The starting design was a 72-residue minibinder that rested mainly through its third and fourth helices against loops and a short helical stretch of an N-acetyltransferase from Neiella. Every structure here, and every gain, loss or tie in binding, was a computational estimate, not a measurement.

Target sequence: MELEICAISAADTLAVRLPVLRPGRPAASAVFDGDQEPSTIHLGAVVADEIVAVVSLMKTPMVEQIDQVAYQLRGMATQPQWQGQGLGRQLLSACTDAVDQVKGDIIWCNARAHVVGFYRAAGYQAIGAPFHIVDVGQHQKMFLPLP

Starting binder: NEREELEEAVALVREILEKYRGEKEDVRAEVLRPKPGETAKQYFDRAGDLLYENGMTEAAAAVYRLESRIYD

The two are predicted to dock like this:
Amino acid sequence: MELEICAISAADTLAVRLPVLRPGRPAASAVFDGDQEPSTIHLGAVVADEIVAVVSLMKTPMVEQIDQVAYQLRGMATQPQWQGQGLGRQLLSACTDAVDQVKGDIIWCNARAHVVGFYRAAGYQAIGAPFHIVDVGQHQKMFLPLP
Amino acid sequence: NEREELEEAVALVREILEKYRGEKEDVRAEVLRPKPGETAKQYFDRAGDLLYENGMTEAAAAVYRLESRIYD
Repeated sequence: MELEICAISAADTLAVRLPVLRPGRPAASAVFDGDQEPSTIHLGAVVADEIVAVVSLMKTPMVEQIDQVAYQLRGMATQPQWQGQGLGRQLLSACTDAVDQVKGDIIWCNARAHVVGFYRAAGYQAIGAPFHIVDVGQHQKMFLPLP
Repeated sequence: NEREELEEAVALVREILEKYRGEKEDVRAEVLRPKPGETAKQYFDRAGDLLYENGMTEAAAAVYRLESRIYD
């Protein structure tokens, strides 16, 4: 099965964001603030011409290092039948390449507690204390400095 | 606290709806009235969806984008 990771449009992200992150809700509910900014990068994992996993990178300062050029990783989602096959790891690697290409210094995210290990295995480091978001759960800010 | 977060969420949605004053006032009144025990996130979800279902799609989109800045 051939896998390709490539830049996609904001509209293309909805094919995965909506069923995975916003099931049963209007398509508009899966559109994020910042989706149309020129600096925003959307990546998709494509198999047999179908987008099966997505992630977005939005140029957003990380307050702990406000002088660095930072991209916030948001909206990482993989269709259920493709989960557990390493697609998330491949998307993270592509995020690193994409941010490096635009001379970014940092990638960061607010990781759910249960996936902190996934980011740590990719070289991300925890910063700050864990925090709780009501109805979403425990989070840990994670970041990856780029050379 | 959760009560303050909910009050803040309602105030933010009220700000968005100022652009739609005079339009579908019964829907706007319902949107601005949180339900007992509702969290801020539950409120944003319901408010956006209620606006969308009643044809106020531009207002709904604004609420969804605001929600995404906070929770996504």

The binder's fourth helix and tail lay along the target's Arg22, Ala28, Ser29, Phe32, Asp33 and Arg74. Its third helix faced the target's Arg25 and Pro26, while binder residues Glu2, Thr39, Lys41 and Tyr71 met the target's stretch from Ile133 to Val136. Each step altered the best design so far, called the current lead, and all substitutions were in the binder.

The first step combined Y52H and R65K, where Tyr52 had packed on the target's Pro26 and Arg65 on its Asp33. The pair made predicted binding stronger, and this variant became the current lead. Both new residues kept the same partners, preserving a ring against proline and a positive charge near aspartate, so the contacts did not explain the gain.

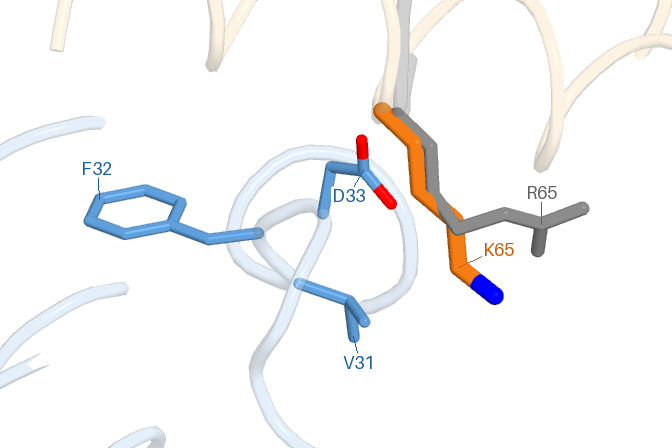
R65K beside the target's Val31, Phe32 and Asp33, with the old side chain gray, the new one orange and target residues blue. These views use one predicted model apiece and draw its polar contacts as dashes; the text follows the consensus of the predictions, so the two can differ.

Next came D45E and R69E, replacing residues that formed salt bridges with the target's Arg25 and Asp33, respectively. Carrying both, the binder was predicted to attach far less firmly, and they were dropped. Glu45 touched Arg25 without bridging to it, Glu69 placed a negative charge near Asp33, and the binder's Ser68 lost hydrogen bonds to Asp33 and Arg74. Charge repulsion probably outweighed the contacts gained elsewhere.

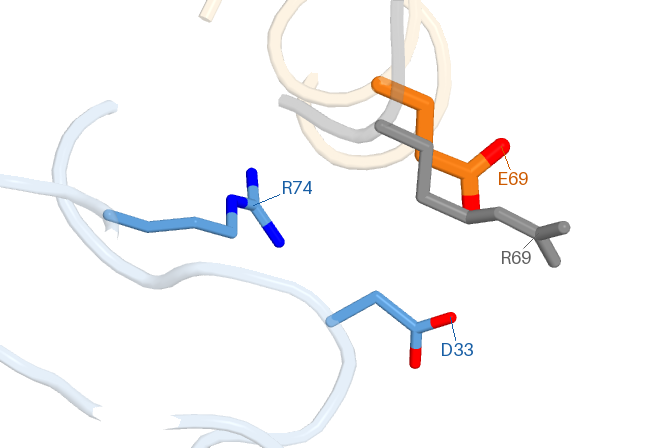
R69E near the target's Asp33 and Arg74.

E2R and K41A altered residues resting on the target's Val134 and Val136, respectively. Next to the current lead, this variant bound far worse in the prediction. It had no reliable bound arrangement, so its contacts could not be read. Alanine may have been too short to cover Val136, though the charge reversal at position 2 could also have mattered.

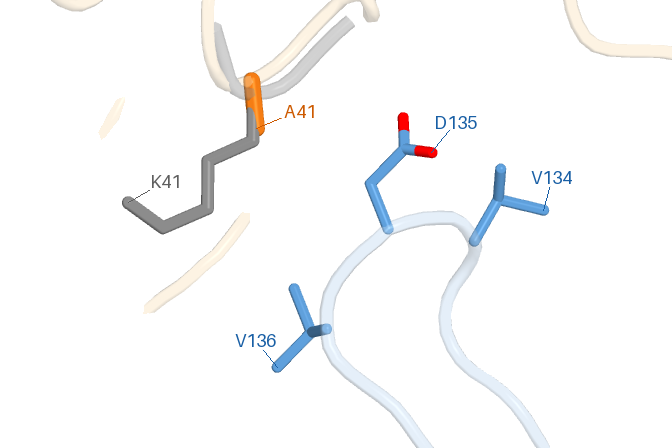
K41A beside the target's Val134, Asp135 and Val136.

S68K came with R69N. Ser68 had touched the target's Phe32 and hydrogen-bonded to its Asp33 backbone and Arg74, while Arg69 bridged to Asp33. Engineered into the current lead, the substitutions greatly loosened modelled binding, leaving the binder's placement uncertain. Lysine probably crowded a site suited to serine, and asparagine could not supply the positive charge.

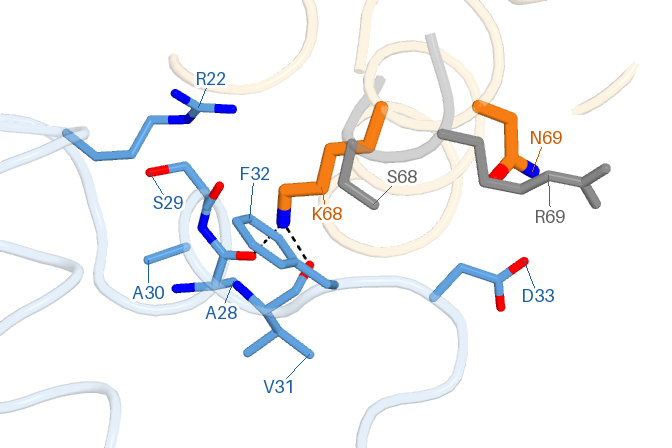
S68K and R69N among the target's Arg22 and residues Ala28 through Asp33.

D49Q and Y64M replaced an aspartate paired with the target's Arg25 and a tyrosine lying on its Ala28 and Ser29. They made predicted binding much weaker, and no convincing complex emerged. Losing either the charge or the flat ring could have been responsible.

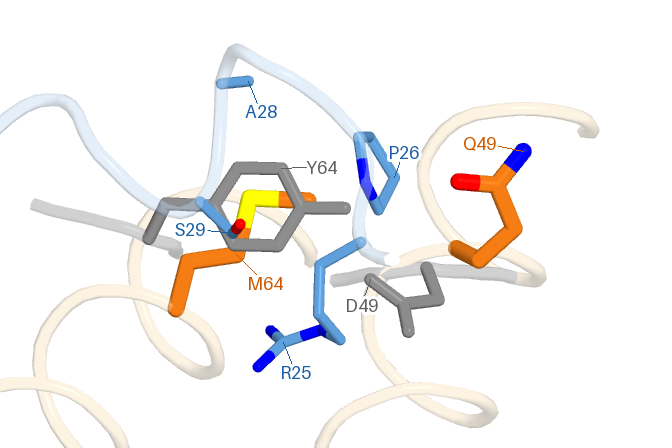
D49Q and Y64M near the target's Arg25, Pro26, Ala28 and Ser29.

D45E then returned alongside D72E. Asp45 had bridged to the target's Arg25, and Asp72 had bridged to its Arg22 and touched Phe32. With these substitutions, the binder was expected to attach more firmly, and both entered the current lead. Glu72 kept the bridge, added packing on Arg22 and hydrogen-bonded through its backbone to the target's Arg74. Glu45 gave up its bridge, but the binder's Glu67 now paired with both arginines at 22 and 25, and its Asp49 reached Pro26. This rearranged network plausibly explained the gain, and also pointed to R69E as the likelier culprit in the second step.

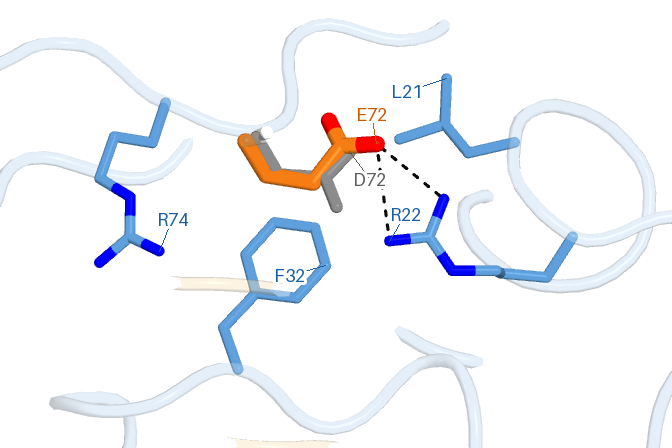
D72E beside the target's Leu21, Arg22, Phe32 and Arg74.

K41Q and E67D changed the lysine on the target's Val136 and the glutamate spanning its Arg22 and Arg25. Compared with the current lead, the variant was predicted to bind far worse, with no dependable placement. Aspartate kept the charge but perhaps lacked the reach, while glutamine removed a positive charge near the target's Asp135.

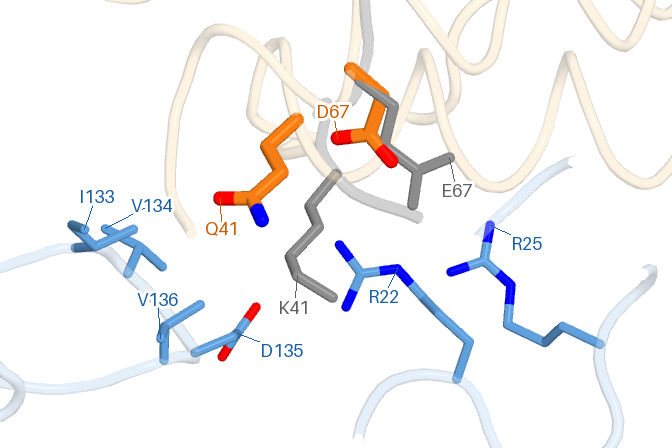
E67D and K41Q with the target's Arg22, Arg25 and Ile133 through Val136.

Y64F and E67Q altered the ring over the target's Ala28 and Ser29 and the acid between its two arginines. Introduced into the current lead, they sharply loosened computed binding, and the docking became unreliable. Shapes were nearly preserved, suggesting that the missing hydroxyl, the missing charge or both mattered.

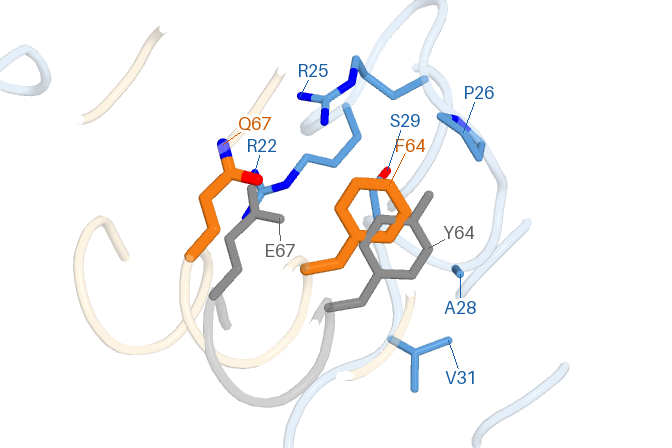
Y64F and E67Q near the target's Arg22, Arg25, Pro26, Ala28, Ser29 and Val31.

Y64W, K65R and E67A changed those same two sites plus the lysine against the target's Asp33. Together they made predicted binding much weaker, without a trustworthy complex. Alanine could form no salt bridges, and tryptophan may have fitted poorly.

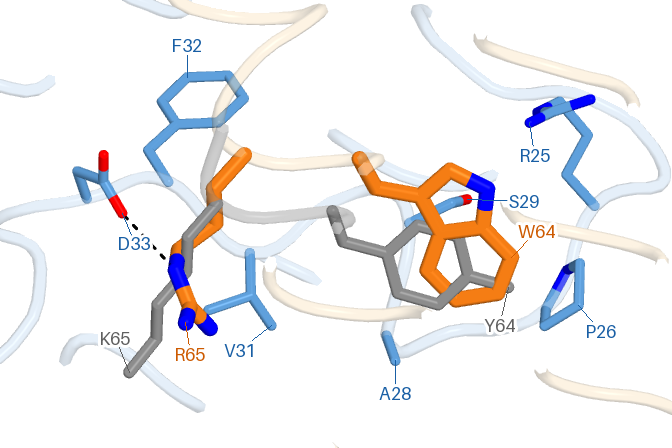
Y64W and K65R by the target's Arg25, Pro26, Ala28, Ser29 and Val31 through Asp33.

E45D and Y64P replaced residues packing on the target's Arg25 and on its Ala28 and Ser29, respectively. Carrying them, the binder was expected to attach far less firmly, and it found no well-defined position. Aspartate had been tolerated at 45 before, so suspicion fell on proline, which lacks a backbone hydrogen-bond donor and tends to disrupt helices.

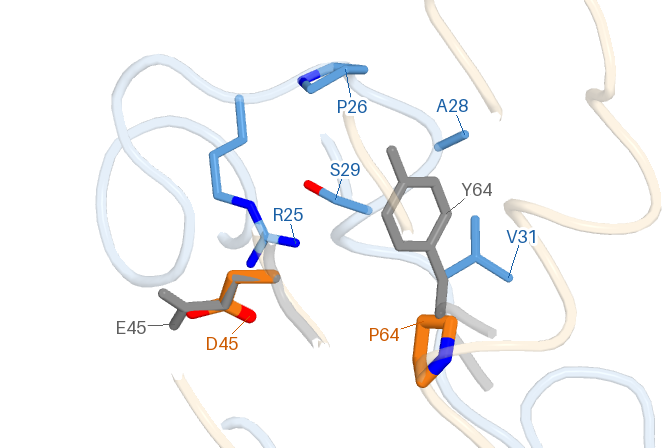
Y64P and E45D, laid onto the earlier design's pose, near the target's Arg25, Pro26, Ala28, Ser29 and Val31.

Y64W and E67A were then tried with Lys65 retained, again replacing the contacts with the target's Ala28, Ser29, Arg22 and Arg25. Beside the current lead, the variant bound far worse in the model, once more with uncertain placement. K65R had therefore not been needed for the earlier loss.

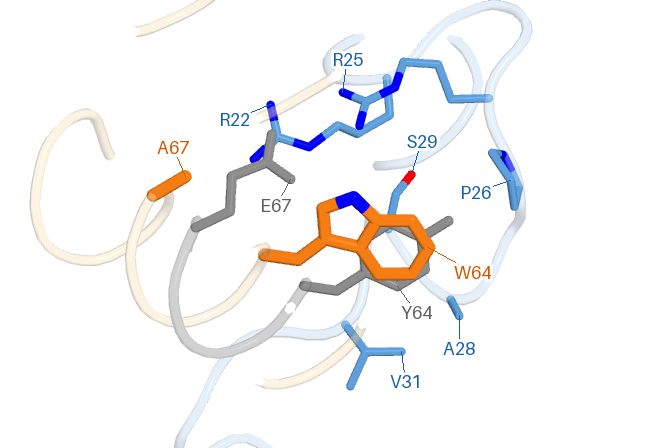
Y64W and E67A near the target's Arg22, Arg25, Pro26, Ala28, Ser29 and Val31.

H52M and R69K replaced the ring on the target's Pro26 and the arginine bridging to its Asp33. Built into the current lead, they greatly loosened predicted binding and gave no credible arrangement. Methionine may have packed less well on proline, or lysine may have failed to reproduce arginine's bridge geometry.

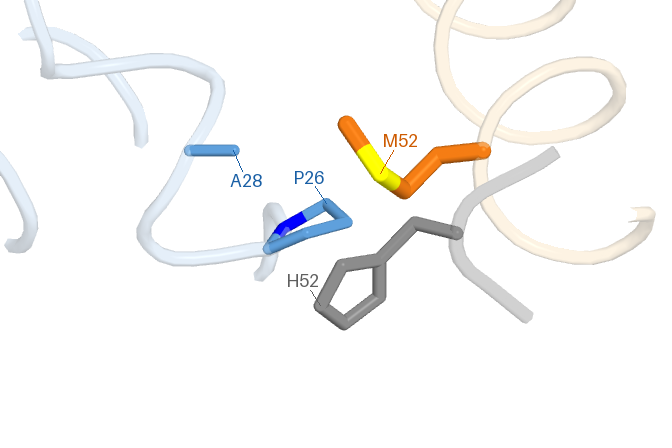
H52M beside the target's Pro26 and Ala28.

E5F accompanied E67A. Glu5 had only grazed the target's Val134, whereas Glu67 held its Arg22 and Arg25. The pair made predicted binding weaker, and was set aside. Neither new residue made steady contact. The binder's Glu45 picked up a bridge to Arg25, perhaps partly compensating for the two lost.

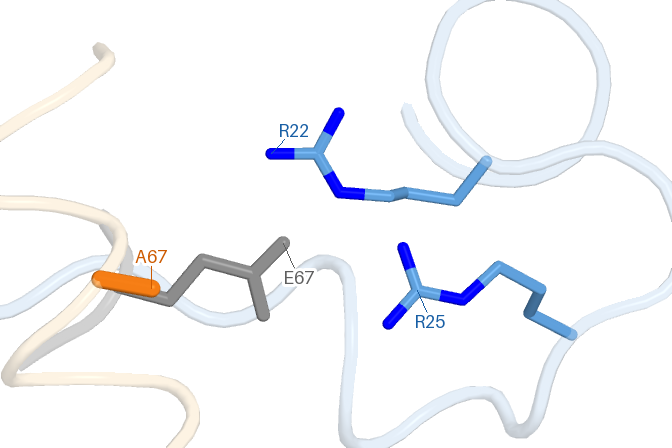
E67A near the target's Arg22 and Arg25.

E45A, K65R and E72N came next. Glu45 had packed on the target's Arg25 and Lys65 on its Asp33, while Glu72 bridged to Arg22 and touched Phe32 and Arg74. Carrying all three, the binder was predicted to attach more firmly, and became the current lead. Ala45 only brushed Arg25, Arg65 stayed on Asp33, and Asn72 traded the bridge for a hydrogen bond to Arg22 while keeping Phe32 and Arg74. The binder's Thr39 lost contact with Val134. These contacts did not account for the gain, but suggested that acids at 45 and 72 were dispensable with Asp49 and Glu67 serving the arginines.

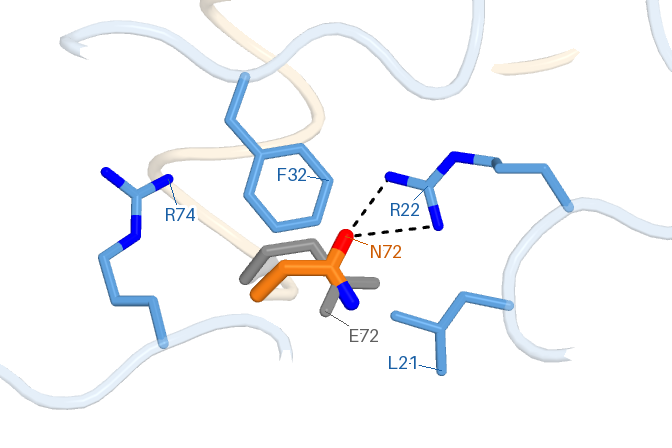
E72N beside the target's Leu21, Arg22, Phe32 and Arg74.

E67A and N72D altered two partners of the target's Arg22, with Glu67 also holding Arg25 and Asn72 also touching Phe32 and Arg74. Next to the current lead, the variant was computed to bind far worse, with no settled placement. An acid at 72 apparently could not stand in for Glu67.

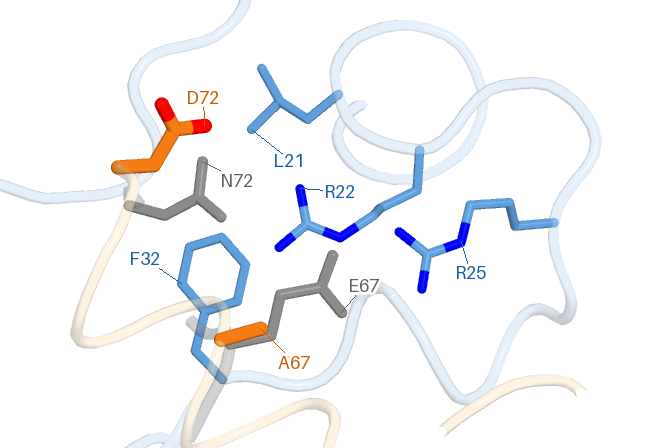
N72D and E67A, laid onto the earlier design's pose, near the target's Leu21, Arg22, Arg25 and Phe32.

A45E and Y64W replaced the alanine brushing the target's Arg25 and the tyrosine on its Ala28 and Ser29. Engineered into the current lead, they greatly loosened modelled binding. Glu45 packed on Arg25 and Trp64 additionally reached Pro26, but the binder's Arg69 lost its packing on Asp33. Since earlier leads had tolerated Glu45, the bulkier ring was the likelier cause, despite touching more of the target.

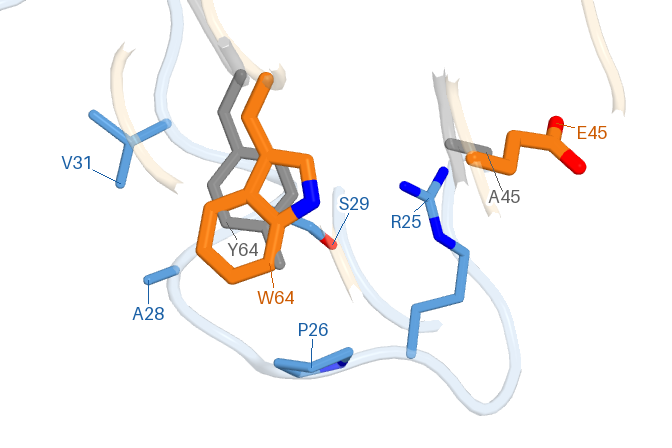
Y64W and A45E near the target's Arg25, Pro26, Ala28, Ser29 and Val31.

E5Q and R65K changed residues packing on the target's Val134 and Asp33, respectively. They left predicted binding about the same, and the current lead was kept. Both contacts persisted, suggesting that these positions tolerated similar side chains.

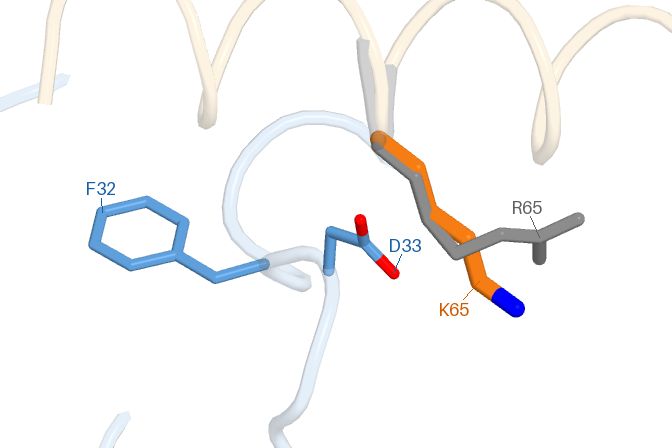
R65K beside the target's Phe32 and Asp33.

The best design overall came from the fourteenth step. It differed from the start by D45A, Y52H and D72N, had a confidently modelled interface, and was predicted to bind far better.

Final binder: NEREELEEAVALVREILEKYRGEKEDVRAEVLRPKPGETAKQYFARAGDLLHENGMTEAAAAVYRLESRIYN

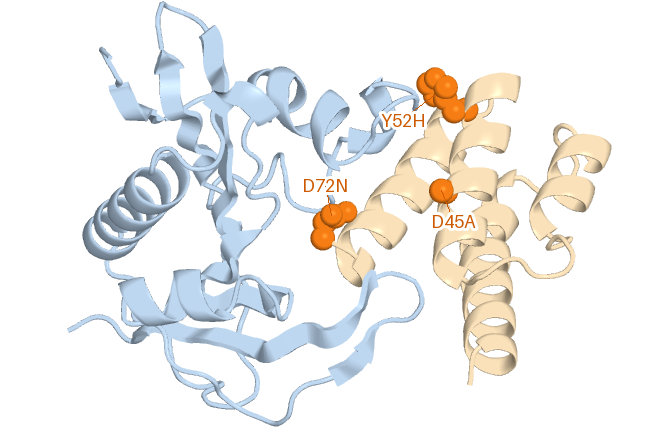
The whole final complex, with the target pale blue, the binder pale orange and side chains that differ from the start as orange spheres.

Because substitutions always came in groups, the preferences at single positions remained inferences. The predictions favored a binder with Glu67 reaching the target's Arg22 and Arg25, Asp49 supporting Arg25, and Arg69 pairing with Asp33. They also favored Tyr64 over the target's Ala28 and Ser29, a small hydrogen-bonding Ser68 by Phe32 and Arg74, a ring such as His52 on Pro26, and Lys41 along Asp135 and Val136. The binder's Tyr71 and Thr39 also contacted that region but were never varied. There was more freedom at binder position 65, which accepted arginine or lysine, and at 45 and 72, where alanine and asparagine served without charge. The changes to avoid, by these predictions, were an acid facing Asp33, a shortened or neutral side chain at 67, a long one at 68, and any of the tested replacements for Tyr64.